# Fitting a nanobody to the strands and loops of a GAF domain

The surface this nanobody covers is a patch of β-strands and adjoining loops, with a helix along one side, on a GAF domain-containing protein from Actinomycetota. Its chemistry is mixed: prolines, a valine and leucines lie close to arginines and glutamates.

Target sequence: MRACGLEALERILSDDGEPDDVLRSAVGALAEEPALVWAGVAFLEENELELGPQAGEPDEARRRRFPIVYNGSPVGELWVDGDSDSDFLAHVADLLSTHVLIGWDTRGERWDP

Starting nanobody (VHH): ELQLVESGGGLVQAGGSLTVSCAASGDIKDLYGMGWSRQAPGKERELVAEILMGGVTLYADTVKGRFTISRDNAKNTLYLQMNSLKPEDTAMYYCAADDLYSVKGPFDHWGQGTQVTVSG

Computed backbone of the complex, before any changes:
């Protein structure tokens, strides 16, 4: 079912919906991947990572993180619990970058061009 | 193939200070992050401090205000300055690093560790 999960994720991430709704849908789809039990997106805010949208049953002992970087700047991390393919998850993290950046900005940040 | 070698561990009295260092075999300026984790006997490994691209620093609550992470990109060296040391800081301290495009866990690359023992 990984091919179905990837197609669903690419569809979700190409949607022009609200960034927070897109992020919630993405972590939901990831948590349904057979090799994963949990997924979440952590936002980088003022030298802290704050967990936001998440889905599934967490297992912190199996937690892996994937950088979410926009224009050379870290904006957050994709966290997953389980053993999914690293290249796939890194690709998902890259696709999340604009959605994570926009969500971060809507919390009253001052530097948005 | 990035290699990380820690040094500077040792025995120190409570209230004292110690700096541990991590020499990297390659260029560190393009890594996503580097950090220090520690593991005391019978306990799980815990992240102590991390420095990310752009200079963002992250600290565990148990060390905030006492420990300072820094790196020197020209020397490919990561540092952890530890002040006001407590016996509960006793652990094996591991240097670790993440690549931007191939992260596979908490960290992709790990050193062998250096022992820090705080007595008294």
């Amino acid at each position: 079912m990984r091919a179905c999960g990837l197609e669903a994720l690419e569809r979700i991430l190409s949607d022009d919906g609200e960034p927070d709704d897109v992020l919630r849908s993405a972590v939901g789809a990831l948590a349904e991947e057979p090799a994963l039990v949990w997924a979440g997106v952590a936002f980088l805010e003022e030298n802290e990572l704050e967990l936001g949208p998440q889905a599934g049953e967490p297992d912190e002992a199996r937690r892996r993180r994937f950088p979410i970087v926009y224009n050379g700047s870290p904006v957050g991390e994709l966290w997953v619990d389980g053993d999914s393919d690293s290249d796939f998850l890194a690709h998902v993290a890259d696709l999340l970058s604009t959605h994570v950046l926009i969500g971060w900005d809507t919390r009253g940040e001052r530097w948005d061009p | 193939e990035l290699q990380l070698v820690e040094s500077g561990g040792g025995l120190v009295q409570a209230g004292g200070s110690l700096t541990v260092s991590c020499a990297a075999s390659g260029d560190i300026k393009d890594l996503y992050g580097m950090g220090w984790s520690r593991q005391a006997p019978g306990k799980e490994r815990e992240l102590v401090a991390e420095i990310l691209m752009g200079g963002v620093t992250l600290y565990a609550d148990t060390v905030k205000g006492r420990f300072t992470i820094s790196r020197d990109n020209a020397k490919n060296t990561l540092y952890l300055q530890m002040n006001s040391l407590k016996p509960e800081d006793t652990a094996m301290y591991y240097c670790a690093a993440d690549d931007l495009y191939s992260v596979k866990g908490p960290f992709d690359h790990w050193g062998q560790g250096t022992q820090v023992t705080v007595s008294g």

Nothing here is measured in a lab: the structures are computed, and each effect is judged from the modelled interface. Numbering runs sequentially along each chain and follows no antibody scheme. Each variant makes one swap in the best design so far, which I call the reference.

## CDR2 and the acidic loop

L58I changes a CDR2 leucine that rests against the target's Asn47, Glu48 and Leu49. The predicted affinity call is a decline from the reference. The variant has no reliable pose, so its contacts are unknown. Isoleucine is just as large as leucine but branches closer to the backbone, which suggests that shape matters here. Leu58 stays.

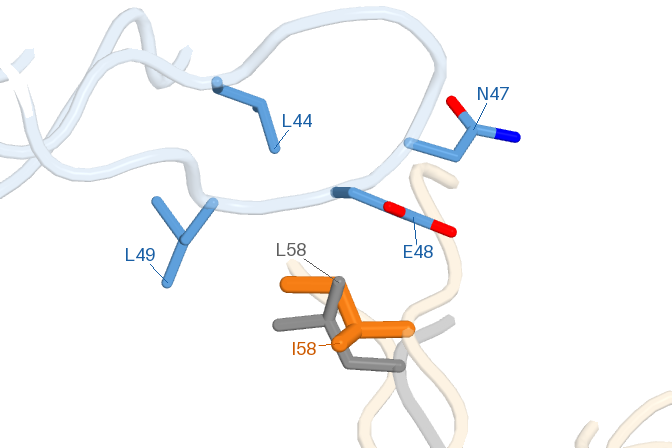
The L58I site near Leu44, Asn47, Glu48 and Leu49, with the old side chain in gray, the new one in orange and target residues in blue. Each close-up shows one of several predicted models, with close polar atoms joined by dashes; the text goes by what most predictions agree on, which may be fewer bonds.

## CDR3 and CDR1 across the strands

V103T replaces a CDR3 valine that sits against the target's Pro67. For this variant, we'd expect stronger binding than the reference's. Thr103 only grazes target residues Arg64, Arg65, Phe66, Pro67 and Ser86, so no single contact explains the gain. Threonine keeps valine's shape while trading a methyl for a hydroxyl, which may suit these partly polar surroundings. This variant becomes the reference.

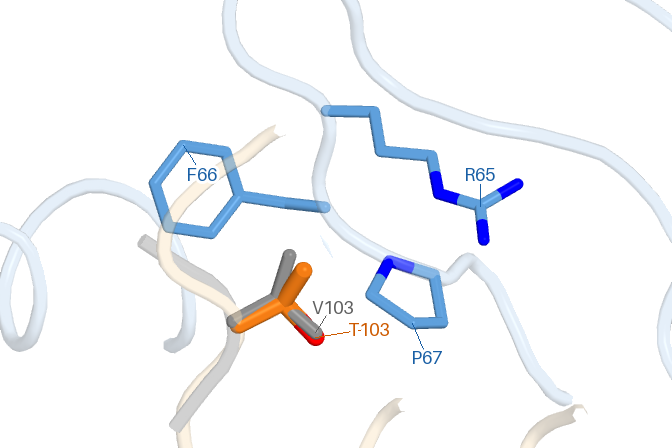
V103T beside the target's Arg65, Phe66 and Pro67.

D98M removes a CDR3 aspartate that forms a salt bridge with the target's Arg65. In the modelled complex, this is an affinity-enhancing change. Met98 lies against both Arg65 and Pro67 of the target. Nearby, the binder's Lys104 picks up a backbone hydrogen bond to target Arg64, and its Pro106 settles against Arg65.

Arginine has a hydrocarbon stem as well as a charged tip, and a flexible nonpolar side chain could cover that stem and the neighbouring proline together. That may be worth more than a salt bridge, whose partners must shed water to meet. Met98 is carried forward.

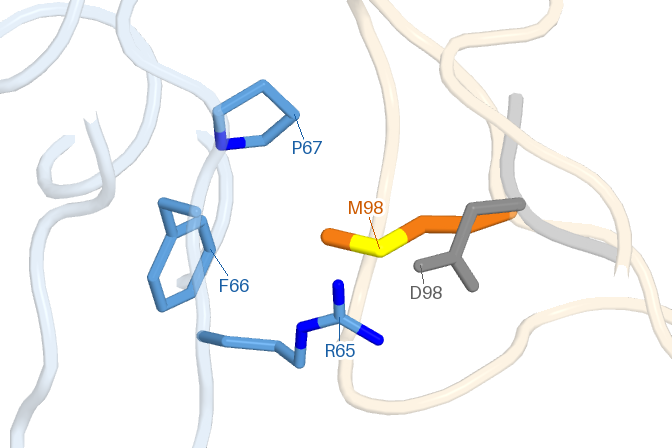
D98M with target residues Arg65, Phe66 and Pro67.

Y32F takes the hydroxyl off a CDR1 tyrosine that touches the target's Pro67 and Glu77 and hydrogen-bonds to the latter. Bearing this swap, the binder is predicted to bind much less strongly than the reference, and it can't be placed with confidence. Since the ring is retained, the likely cause is the missing hydrogen bond to Glu77. Tyr32 stays.

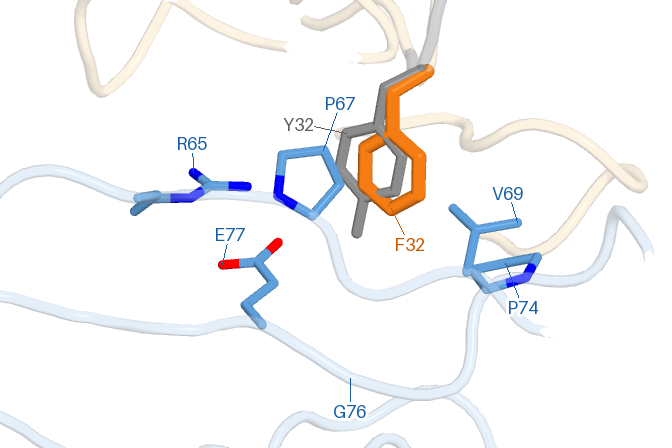
Y32F among the target's Arg65, Pro67, Val69, Pro74 and Glu77.

K104A trims the CDR3 lysine whose backbone hydrogen-bonds to the target's Arg64. The predicted affinity call is no real departure from the reference. Ala104 just brushes Arg64, while the binder's Thr103 gains backbone hydrogen bonds to target Arg64 and Ser86 and leans on the serine. Thr103 also leaves target Phe66, and the binder's Pro106 comes away from Arg65. The loop seems to trade contacts evenly, with little need for the lysine side chain. The reference keeps Lys104.

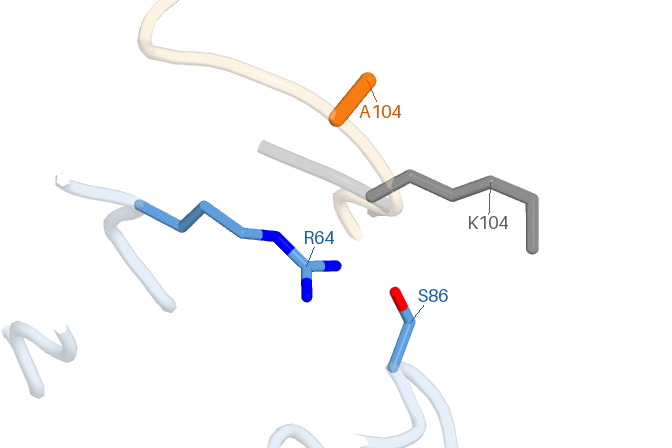
K104A next to the target's Arg64 and Ser86.

## Around the target's Asn47, Glu77 and Arg65

V56R puts a long, charged side chain in place of a CDR2 valine that nestles against the target's Leu44 and Asn47. We'd expect this variant's binding to be far weaker than the reference's. No dependable pose emerges. Although the target loop is acidic, arginine may be too large and too polar for the spot beside Leu44. Val56 is retained.

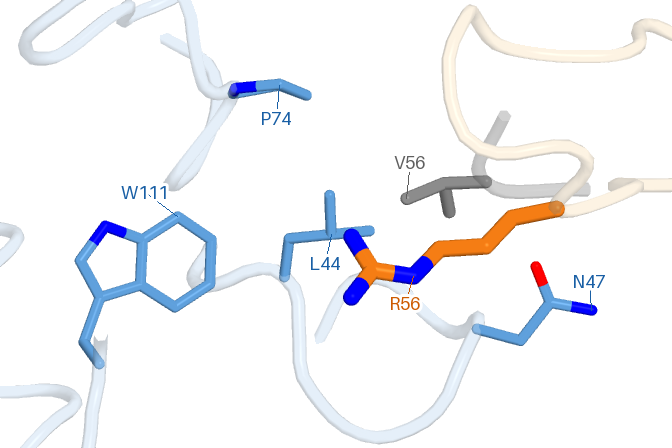
V56R with the target's Leu44, Asn47, Pro74 and Trp111.

Y32L puts an aliphatic side chain where the CDR1 tyrosine meets target Pro67 and hydrogen-bonds to Glu77. For the binder in complex with the target, this is computed to be a strongly affinity-reducing change, and it is dropped. The pose is too uncertain to read. Leucine offers neither the ring nor the hydroxyl, so, as with phenylalanine, nonpolar bulk alone appears insufficient.

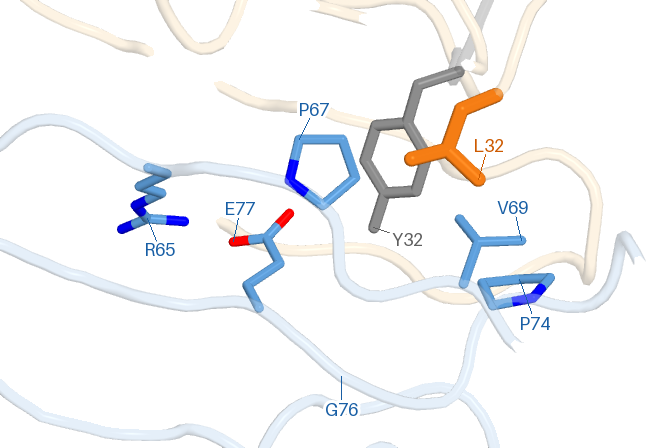
Y32L near target residues Arg65, Pro67, Val69, Pro74 and Glu77.

T57N alters a CDR2 threonine in only glancing contact with the target's Asn47. With this swap, the binder is predicted to bind about as strongly as the reference. Asn57 makes a backbone hydrogen bond to Asn47, but an exposed bond of this kind may merely replace one to water. The reference keeps Thr57.

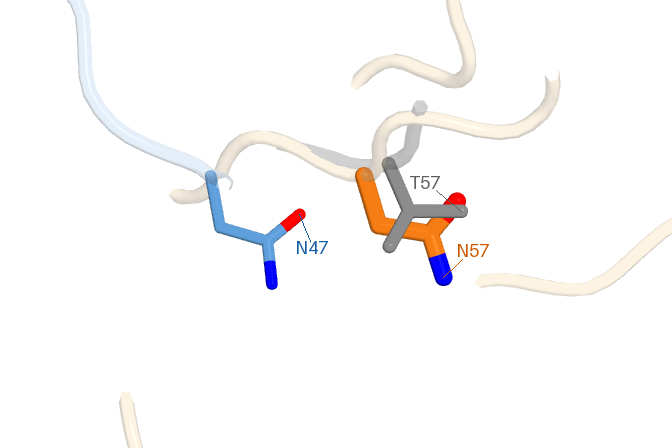
T57N beside the target's Asn47.

M98R places a positive charge where the CDR3 methionine covers the target's Arg65 and Pro67. The predicted affinity call is a steep decline from the reference. Arg98 hydrogen-bonds to the backbone of target Arg65, but also brings the two positive charges close together. The binder loses the Lys104 backbone bond to Arg64 and the Pro106 contact with Arg65, though its Tyr32 reaches target Pro74.

Repulsion is the likely problem. Charge can't be the whole story at this position, however, because neutral methionine also outranks the complementary aspartate. Met98 stays.

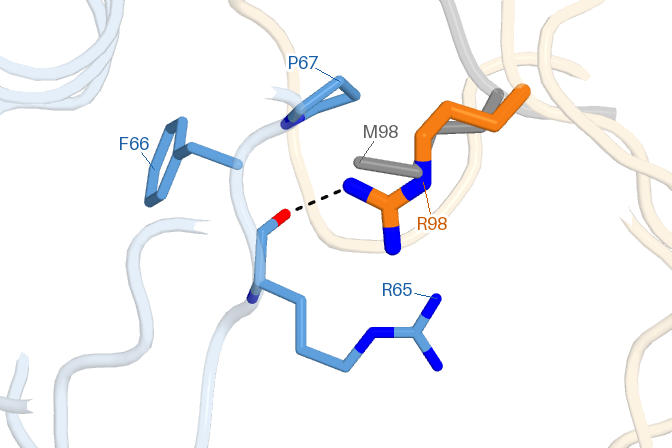
M98R alongside the target's Arg65, Phe66 and Pro67.

## CDR2 over the target's Pro74

M53F replaces a CDR2 methionine that, in the reference, stretches across the target's Val69, Gly72 and Pro74. For this variant, we'd expect weaker binding than the reference's. Of those partners, Phe53 keeps only Pro74. The binder's Tyr32 and Tyr101 gain contacts with target Pro74 and Val69, respectively, but its Val56 loses Leu44 and its Leu58 loses Asn47 and Glu48. A rigid ring probably follows this surface less well than methionine and unsettles the rest of CDR2. The swap is not kept.

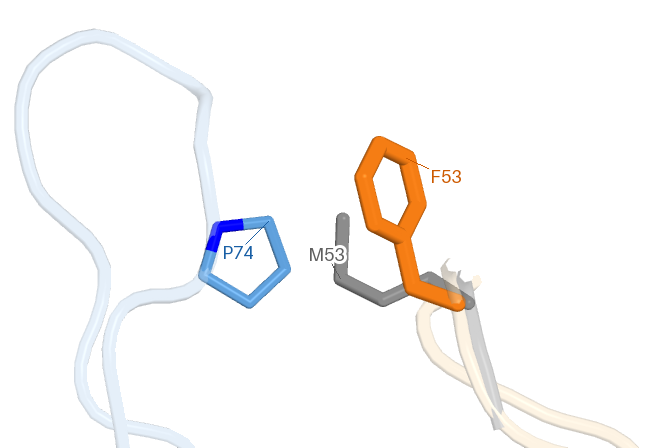
M53F at the target's Pro74, with the old binder laid onto the new pose.

L52Y enlarges a CDR2 leucine that also rests on the target's Pro74. In the complex, this is predicted to be a sharply affinity-reducing change. There is no trustworthy pose to explain it, though a plausible reading is that the longer, stiffer tyrosine doesn't fit in the space leucine occupies. Leu52 stays.

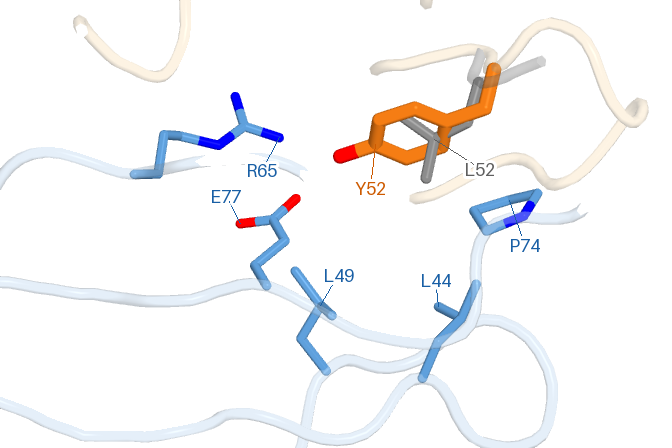
L52Y laid onto the earlier design's pose, with target residues Leu44, Leu49, Arg65, Pro74 and Glu77.

## The Arg65 strand and its neighbours

F107Y adds a hydroxyl to a CDR3 phenylalanine that only skims the target's Arg65. Bearing this swap, the binder is expected to bind with essentially unchanged strength. Tyr107 touches Arg65 just as lightly, and the binder's Pro106 loses its packing against that arginine. The hydroxyl apparently finds no useful partner, and the reference keeps Phe107.

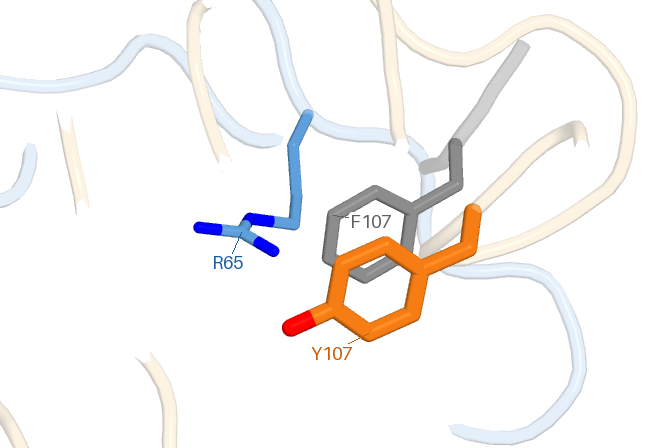
F107Y near the target's Arg65.

L58H introduces a polar ring where the CDR2 leucine lies along the target's Asn47, Glu48 and Leu49. The predicted affinity call is a large decline from the reference. The pose shifts, and His58 holds on to Leu49 alone. The salt bridge from the binder's framework Lys64 to target Glu48 disappears, as does the binder's Pro106 contact with Arg65. Its Tyr32 and Thr103 gain contacts with target Pro74 and Pro67, respectively, which don't appear to compensate. Taken with L58I, this suggests that both leucine's shape and its nonpolar character matter, and Leu58 remains.

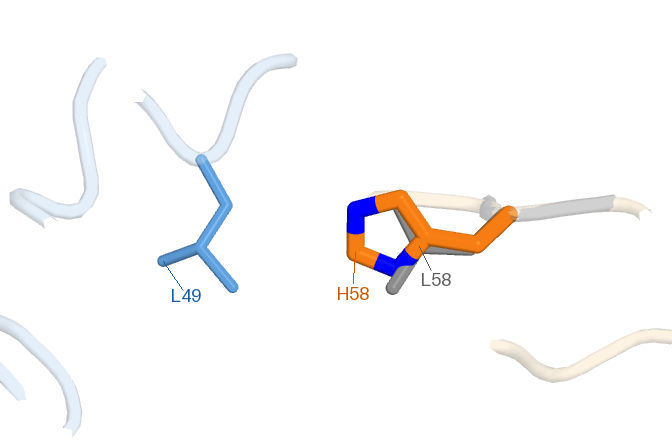
L58H at the target's Leu49, with the old binder laid onto the new pose.

T57L puts a nonpolar side chain in place of the CDR2 threonine that brushes the target's Asn47. We'd expect binding to be on par with the reference's. Leu57 makes the same faint contact. With threonine, asparagine and leucine all ranking alike, this side chain probably contributes little to the interface. The reference is unchanged.

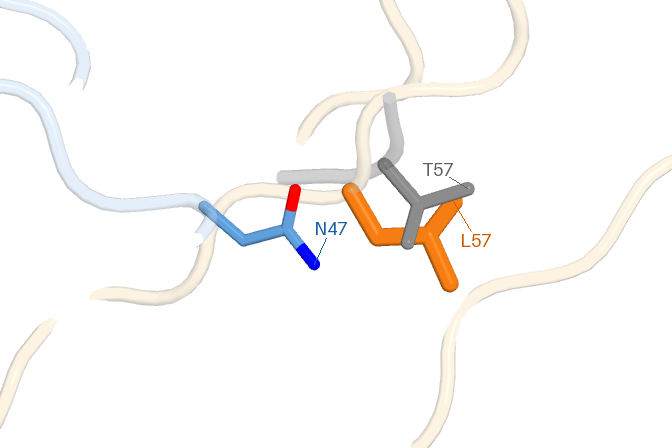
T57L next to the target's Asn47.

Y32V shrinks the CDR1 tyrosine that lies against target Pro67 and hydrogen-bonds to Glu77. For the modelled complex, this is a heavily affinity-reducing change, and the binder's placement is uncertain. Valine is short and has no side-chain donor for Glu77, a lack it shares with phenylalanine and leucine and the likeliest common cause of their results. Tyr32 stays.

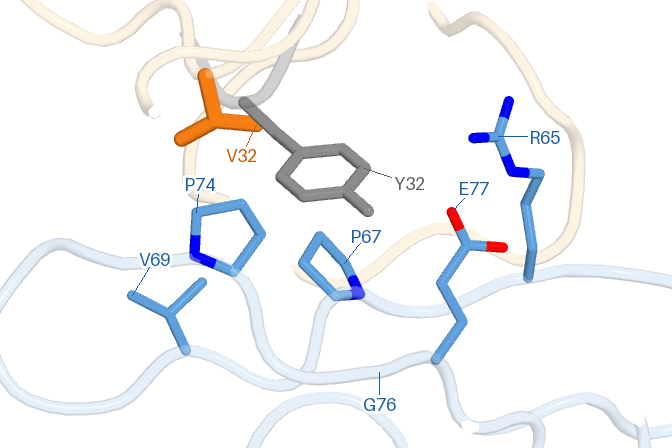
Y32V laid onto the earlier design's pose, among the target's Arg65, Pro67, Val69, Pro74 and Glu77.

P106G removes a CDR3 proline ring that leans on the target's Arg65. With this swap, the binder is predicted to bind more strongly than the reference. Gly106 hardly meets Arg65, and the pose shifts. The binder's Tyr32 and Leu100 both gain contact with target Pro74, and its Val56 with Glu48. In exchange, its Met53 leaves Pro74, Val56 leaves Leu44 and Leu58 leaves Asn47. Glycine allows backbone angles that proline forbids, so the benefit may come from letting CDR3 reseat itself. This variant becomes the reference.

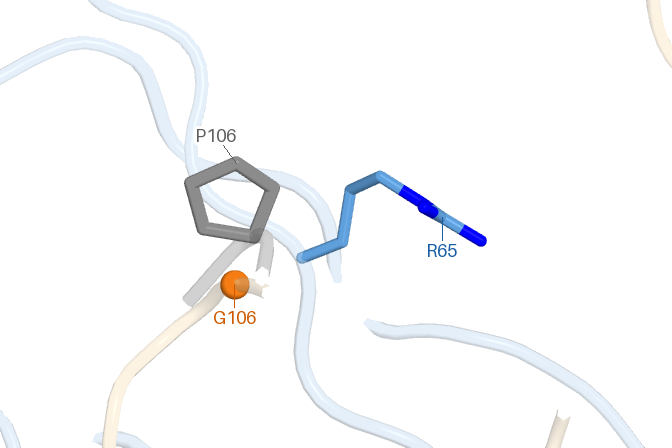
P106G beside the target's Arg65.

## The whole interface

The best design overall carries V103T, D98M and P106G. It is predicted to bind far better than the starting nanobody, with moderate confidence in the modelled interface.

Final sequence: ELQLVESGGGLVQAGGSLTVSCAASGDIKDLYGMGWSRQAPGKERELVAEILMGGVTLYADTVKGRFTISRDNAKNTLYLQMNSLKPEDTAMYYCAAMDLYSTKGGFDHWGQGTQVTVSG

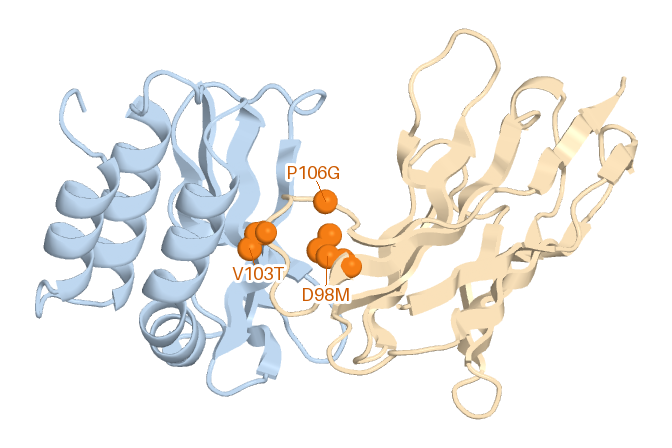
The whole final complex, with the target in pale blue, the binder in pale orange and the side chains that differ from the start as orange spheres.

The predictions favor a binder that covers the target's Pro67, Val69 and Pro74 with nonpolar surface while satisfying the charges beside them. In CDR1, that means tyrosine at position 32, with its ring on the prolines and a hydrogen bond to target Glu77. In CDR3, it means a flexible, uncharged Met98 on Pro67, Leu100 on Val69 and Pro74, and Tyr101 on Val69. The target's Arg65 takes a salt bridge from the binder's Glu50 and a backbone-to-backbone hydrogen bond from Gly105. Binder positions 50, 100, 101 and 105 are not varied here, so their roles rest on the modelled contacts alone.

Around that core, the predictions favor a small polar threonine at binder position 103, which ends up against the target's helical Ala90, and glycine at 106. In CDR2 they favor Leu52 and a pliable Met53, along with Val56 against the target's Asn47 and Glu48 and Leu58 against its Leu49. Binder positions 57, 104 and 107 tolerate the swaps tried. What the predictions advise against is losing the tyrosine hydroxyl at 32, putting arginine at 56 or 98, introducing aromatic rings at 52, 53 or 58, and moving the branch point at 58.